The target is a bacterial mannose-6-phosphate isomerase of the cupin superfamily.

Target sequence: MSEAVVSPVQRVRTVPKPWGHEEIFALVEGRFCGKTLHVKAGHSLSLQYHEVKEEVIAVQSGNALVEVGPDATALTELRLGPGDSLHLPPGMVHRVTAIDDLVLLEASTTELDDVVRLEDRYGREGTSAP

Starting nanobody, numbered sequentially along its chain: QVKLEESGGGLVQAGRSLRLSCAASEHLDSFYGIGWFRQAPGKERESVAVIFPRHDILSYADSVKGRFTISRDNAKKTLYLQMNSLKPEDTAVYYCAARDDSSEDYGSWGQGTQVTVSS

Here is the predicted structure of the unmutated complex.
């Protein structure tokens, strides 16, 4: 009889950020990525979109203001609290701001470097950032 | 260059109150976020309270909710922090800081004002 090969147990990877940190608890390249984002009160992520990466964010704890729209001139403001979920398809401009200490869950595709940060919210189309 | 200048720090007994002021060189609505941060000896700098003027949102760290109030006077370009029921753990250098729309970082900082809370 053959032995089943068990994948090695791995430690969750922590990535520091200006607004707090993220924990990448799942990454199967070309398939899916799962993260927990810890955003400190009074901080926010950049205004950005993804060219290919598709994601869903959900609030585990805390309260978020999410700006979201098809471009920087057409943003809607949404308040998200625990249990709320928001789909962010490719091309959707978004920014998340922590009203209080915020824990987000993120499920996404695996294009982790696919971020276009917007430098001006007064009508500029998205640009690639290195 | 944005200039931010804090005032109002000092030595105060626990349980008492103190009000900090931050004079800005620009109208407060020009910032995406403006607020108060603090750094205690040997610790990392942390947010205390922030205003996001466009969204009319006030943000507070859990450790100060219910005790501290951020406010502003737009005509005077001045930000305030009312600190009530002060505790020794509130002892820190308090900074006024601002960020623009394009950055995740607070890029403009004041010189800081020391607040010391004695037991």
């Amino acid at each position: 009889m053959s032995e089943a090969v068990v994948s090695p147990v791995q430690r969750v990877r922590t990535v520091p950020k200006p607004w707090g940190h993220e924990e990448i608890f799942a990454l199967v390249e070309g398939r899916f990525c799962g993260k927990t984002l810890h955003v400190k009160a009074g901080h926010s992520l950049s205004l950005q979109y993804h060219e290919v990466k598709e994601e869903v964010i959900a609030v585990q704890s805390g309260n978020a203001l999410v700006e979201v729209g098809p471009d920087a001139t057409a943003l809607t403001e949404l308040r998200l609290g625990p249990g709320d979920s928001l789909h962010l398809p490719p091309g959707m401009v978004h920014r998340v701001t922590a009203i209080d200490d915020l824990v987000l869950l993120e499920a996404s595709t695996t294009e982790l470097d696919d971020v276009v940060r917007l430098e001006d919210r007064y009508g500029r189309e998205g640009t690639s950032a290195p | 260059q944005v200039k931010l200048e804090e005032s109002g720090g000092g030595l105060v007994q626990a349980g008492r109150s103190l009000r900090l002021s931050c004079a800005a060189s620009e109208h407060l609505d020009s910032f995406y976020g403006i607020g108060w941060f603090r750094q205690a000896p040997g610790k990392e700098r942390e947010s205390v309270a922030v205003i996001f003027p466009r969204h009319d949102i006030l943000s507070y760290a859990d450790s100060v909710k219910g005790r501290f109030t951020i406010s502003r006077d737009n005509a005077k370009k001045t930000l305030y922090l009312q600190m009530n029921s002060l505790k020794p753990e509130d002892t820190a250098v308090y900074y006024c800081a601002a960020r623009d729309d394009s950055s995740e970082d607070y890029g403009s900082w004041g010189q800081g004002t020391q607040v010391t809370v004695s037991s």

All structures and binding outcomes here are computed predictions, not laboratory measurements.

Problem: What does the swap S102T in the binder's CDR3 do?

Solution: Predicted binding is essentially unchanged, so the starting design remains the current lead. Thr102 rests against target Glu119, which serine only grazes, and binder Glu104 gains a hydrogen bond to target Trp19. However, binder Asp101 loses its salt bridge to target Arg95, perhaps cancelling the gains.

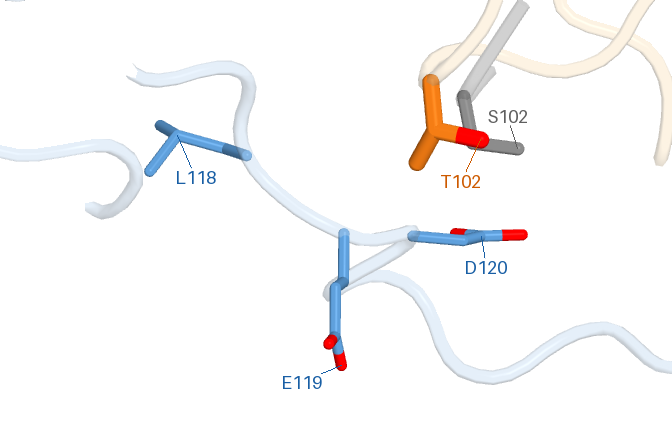
S102T near target Leu118, Glu119 and Asp120, with the old side chain gray, the new one orange and target residues blue. These views use one predicted model apiece and draw its polar contacts as dashes; the text goes by what most predictions agree on, which may be fewer bonds.

Problem: How does V50F+R54E in CDR2 fare?

Solution: This candidate underperforms in silico. Phe50 touches target Ala41 as well as Gly42, while Glu54 removes a positive charge near target Arg95 but finds no steady partner. Binder Ser59 loses its hydrogen bond to the target's Ala98 backbone, and binder Glu104 no longer lies against target Pro18 and Trp19. Either swap could be responsible.

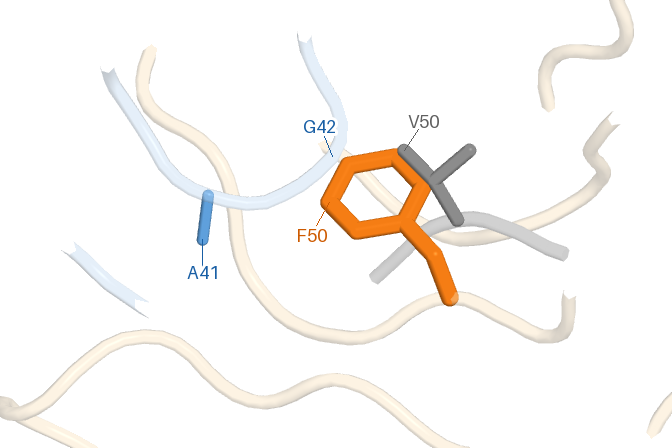
V50F beside target Ala41 and Gly42.

Problem: What about F52I+S102T, spanning CDR2 and CDR3?

Solution: Predicted binding is weaker. The Phe52 ring covers target Gly42 and Thr97, which isoleucine hardly reaches. Thr102 has no steady contact, and binder Asp101 again loses its salt bridge. Since S102T alone is neutral, losing the ring is the likelier cause.

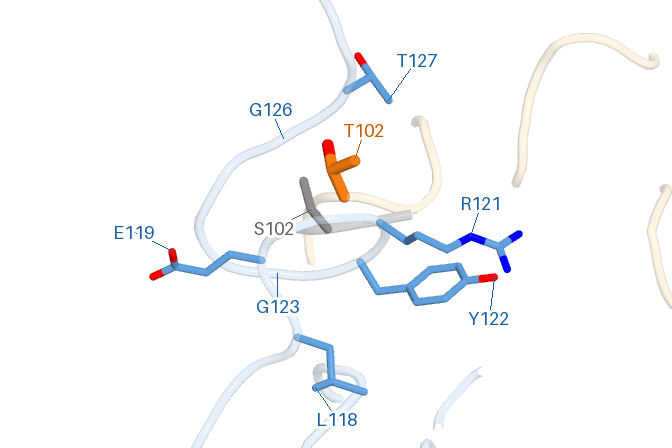
S102T with target residues including Leu118, Glu119 and Arg121.

Problem: How does S59F+S102R, in the same two loops, compare with the current lead?

Solution: The modelled interface deteriorates sharply, leaving no reliable pose. In the lead, Ser102 only brushes target Glu119, whereas Ser59 hydrogen-bonds to the target backbone at Gly42, Ala98 and Ile99. A bulky phenyl group cannot replace a hydroxyl's bonding, though this pair alone cannot assign blame.

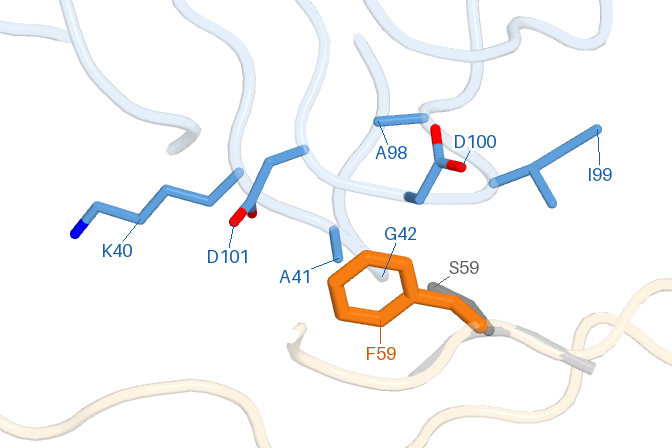
S59F laid onto the earlier pose, near target Gly42, Ala98 and Ile99.

Problem: What follows from I57L+E104R?

Solution: Predicted binding is far weaker, and the binder cannot be placed with confidence. In the lead, CDR2's Ile57 sits against target Leu65 and Ile99. CDR3's Glu104 nestles among target Pro18, Trp19, Leu45 and Ser46, hydrogen-bonding to the last. Reversing its charge seems more disruptive than exchanging similar hydrophobic residues, but neither swap is isolated.

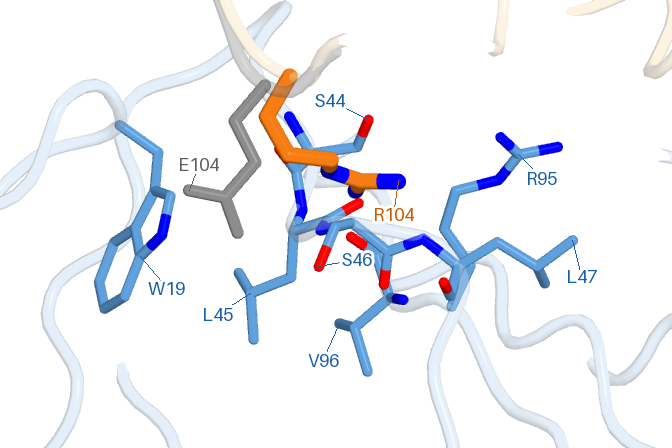
E104R laid onto the earlier pose, near target Trp19, Leu45 and Ser46.

Problem: What happens with R54G alone?

Solution: The swap is predicted to diminish binding. Glycine removes the like-charge pairing with target Arg95 and just grazes target Glu77. Binder Ser59 loses its bond to target Ala98, and binder Glu104 its contact with target Pro18. Added loop flexibility may outweigh any relief from repulsion.

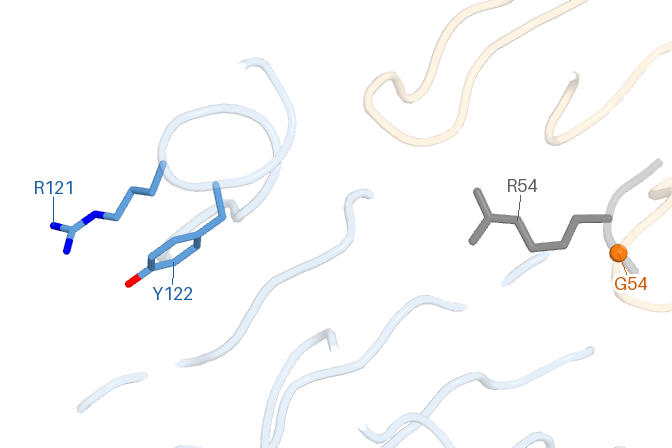
R54G with target Arg121 and Tyr122.

Problem: And S102R by itself?

Solution: It performs about as well as the current lead in silico and is not kept. Like serine, arginine only skims target Glu119, although binder His55 loses a hydrogen bond to target Glu67 and binder Glu104 leaves target Pro18. This points to S59F as the cause of the earlier pair's collapse.

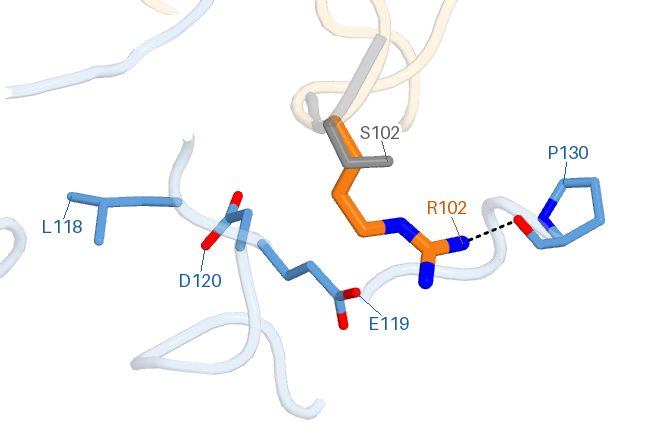
S102R near target Leu118, Glu119, Asp120 and Pro130.

Problem: How does S59D affect the interface?

Solution: The candidate underperforms severely in silico, with no dependable pose. Aspartate brings a charge, and no hydroxyl donor, to the spot where serine bonds to the target backbone. Together with S59F, this suggests a site suited to a small, neutral hydrogen-bonding side chain.

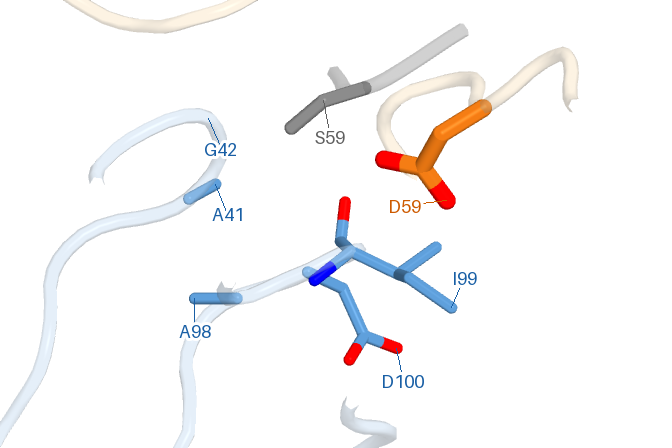
S59D near target Gly42, Ala98, Ile99 and Asp100.

Problem: What does D101Y in the binder's CDR3 do?

Solution: The modelled interface deteriorates. Asp101 holds target Arg95 through a salt bridge and a backbone hydrogen bond. Tyrosine gives up both to lean on target Asp120 and Gly123, apparently a poor trade.

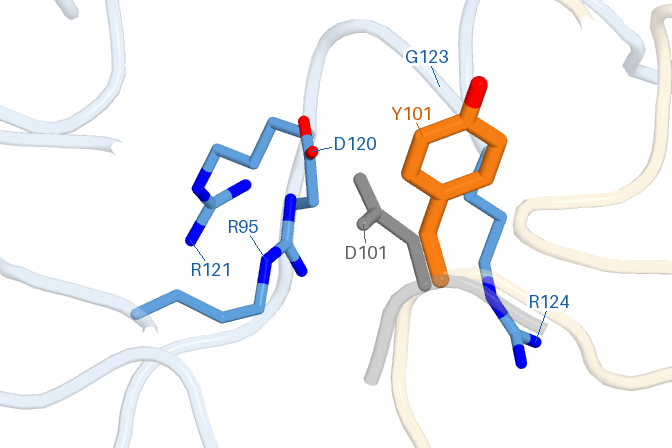
D101Y near target Arg95, Asp120 and Gly123.

Problem: How does L58F in CDR2 fare?

Solution: Predicted binding holds level, and the starting design is still the current lead. Leu58 scarcely meets target Ile99 and phenylalanine has no steady contact, so the position seems to contribute little.

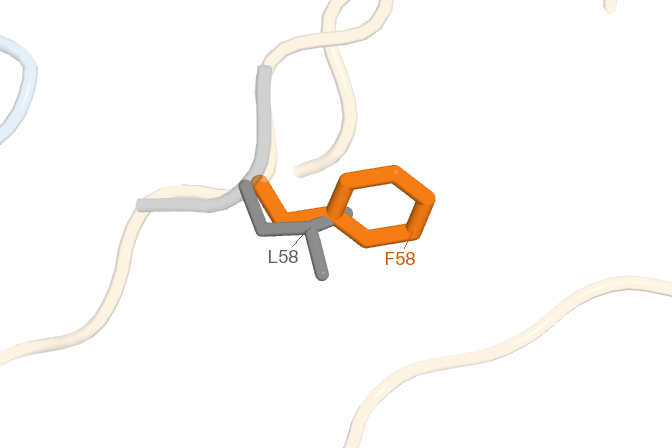
L58F, with no target residue close enough to draw.

Problem: What comes of S102G+D105E in CDR3?

Solution: This candidate outperforms the starting design in silico and becomes the current lead, so both swaps carry forward. Position 102 now grazes target Asp120 instead of Glu119, and Glu105 keeps aspartate's contact with target Pro18. Binder Glu104 gains a hydrogen bond to target Trp19. Flexible glycine or longer glutamate may help the loop settle, but their effects cannot be separated.

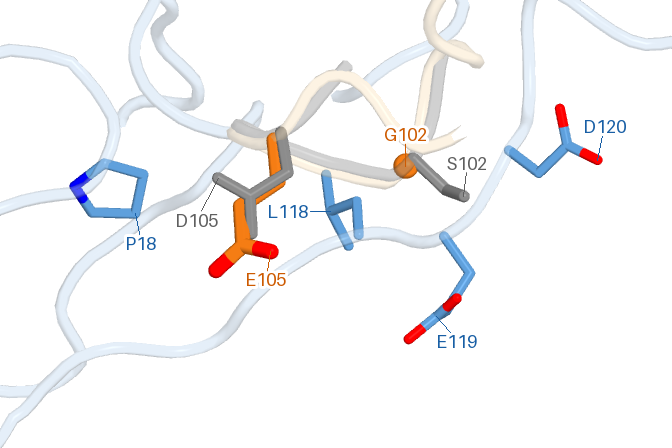
S102G+D105E with target Pro18, Leu118, Glu119 and Asp120.

Problem: What does F52Y do to this lead?

Solution: Predicted binding is weaker. Tyrosine retains the ring's contacts with target Gly42 and Thr97 and adds a hydrogen bond to the Gly42 backbone. Binder Arg54 is no longer near target Arg95, but binder Ser59 loses its bond to target Ala98. The extra hydroxyl may disturb the neighboring hydrogen bonds.

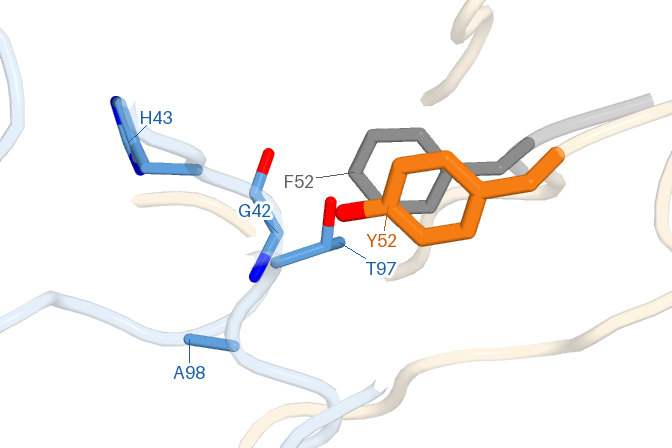
F52Y near target Gly42, His43, Thr97 and Ala98.

Problem: What about H55F in CDR2?

Solution: It is predicted to diminish binding. Both rings lie against target Leu65, Glu67 and Glu77, but only histidine can hydrogen-bond to the two glutamates, which probably explains the result. Binder Arg54 gains a salt bridge to target Glu67, while binder Ser59 loses its bond to target Ala98 and binder Glu104 its hold on target Trp19.

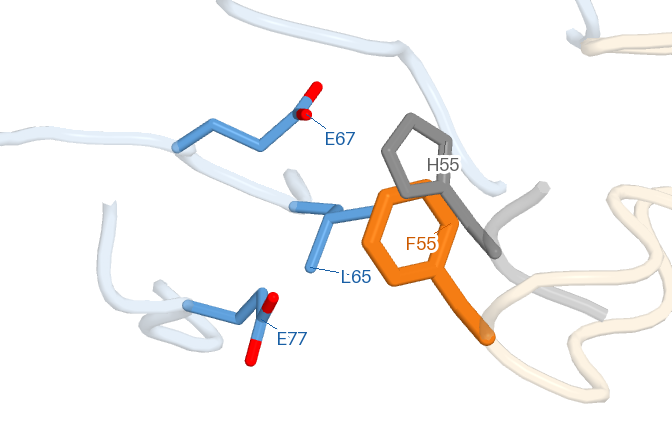
H55F against target Leu65, Glu67 and Glu77.

Problem: How does D29S+D101H compare?

Solution: The modelled interface deteriorates greatly. Position 29 in CDR1 has no steady target contact before or after. His101 keeps the backbone bond to target Arg95 but loses the salt bridge, and trades contacts with target Tyr122 for Asp120 and Gly123. As with D101Y, the missing negative charge is a likely cause, although D29S may contribute.

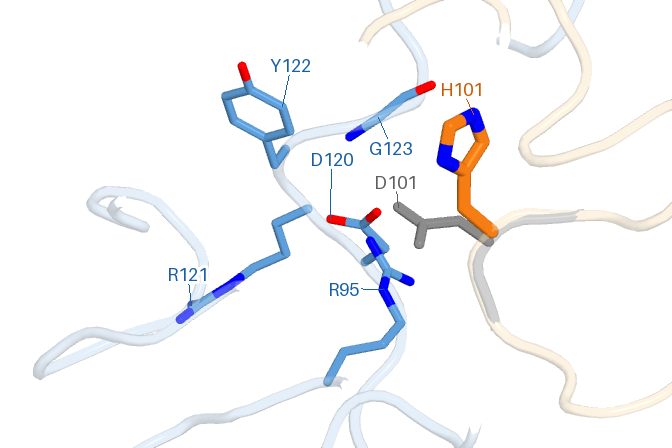
D101H near target Arg95, Asp120, Tyr122 and Gly123.

Problem: What happens with R99L in CDR3?

Solution: The swap is predicted to boost binding greatly and joins the current lead. Arg99 hydrogen-bonds to target Ser44 but sits near the positive target Arg95. Neutral leucine only brushes Ser44. Binder Gly102 gains a backbone-to-backbone hydrogen bond with target Leu47, and binder Tyr32 settles against target Glu67. These gains and reduced repulsion plausibly outweigh the losses, which include binder Ser59's bond to target Ala98 and binder Lys65's salt bridge to target Asp100.

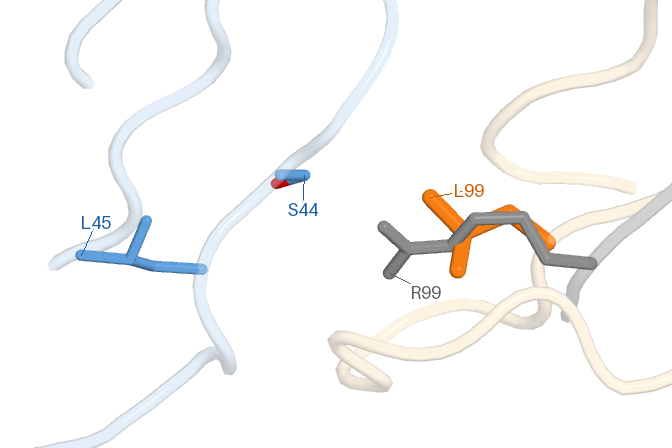
R99L beside target Ser44 and Leu45.

The best design overall is R99L+S102G+D105E, whose predicted binding is far stronger than the starting design's and whose interface is modelled with confidence.

Final sequence: QVKLEESGGGLVQAGRSLRLSCAASEHLDSFYGIGWFRQAPGKERESVAVIFPRHDILSYADSVKGRFTISRDNAKKTLYLQMNSLKPEDTAVYYCAALDDGSEEYGSWGQGTQVTVSS

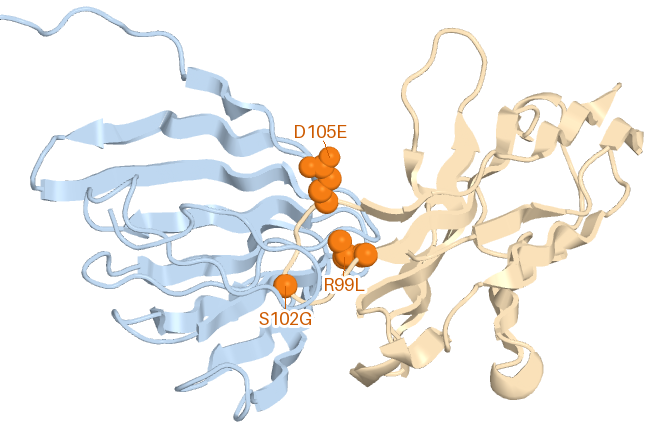
The final complex, with the target pale blue, the binder pale orange and the changed side chains as orange spheres.

For this target, the predictions favor two acidic anchors in the binder's CDR3: Asp101 paired with target Arg95, and Glu104 bonded to target Trp19 and Ser46. Around them, they prefer leucine to arginine at 99, and Gly102 with Glu105 as a pair. In CDR2 they favor a plain aromatic ring at 52, a hydrogen-bonding histidine at 55 facing the target's glutamates, and a small serine at 59 against its backbone. Binder Tyr32, Ile57 and Tyr106 also carry the modelled interface, though none is varied alone.

The predictions argue against bulk or charge at binder position 59, giving up either acidic anchor, and replacing Phe52 with isoleucine or tyrosine. Like charges need judging case by case: binder Arg54 and Arg99 both start near target Arg95, yet the predictions favor keeping the first and replacing the second.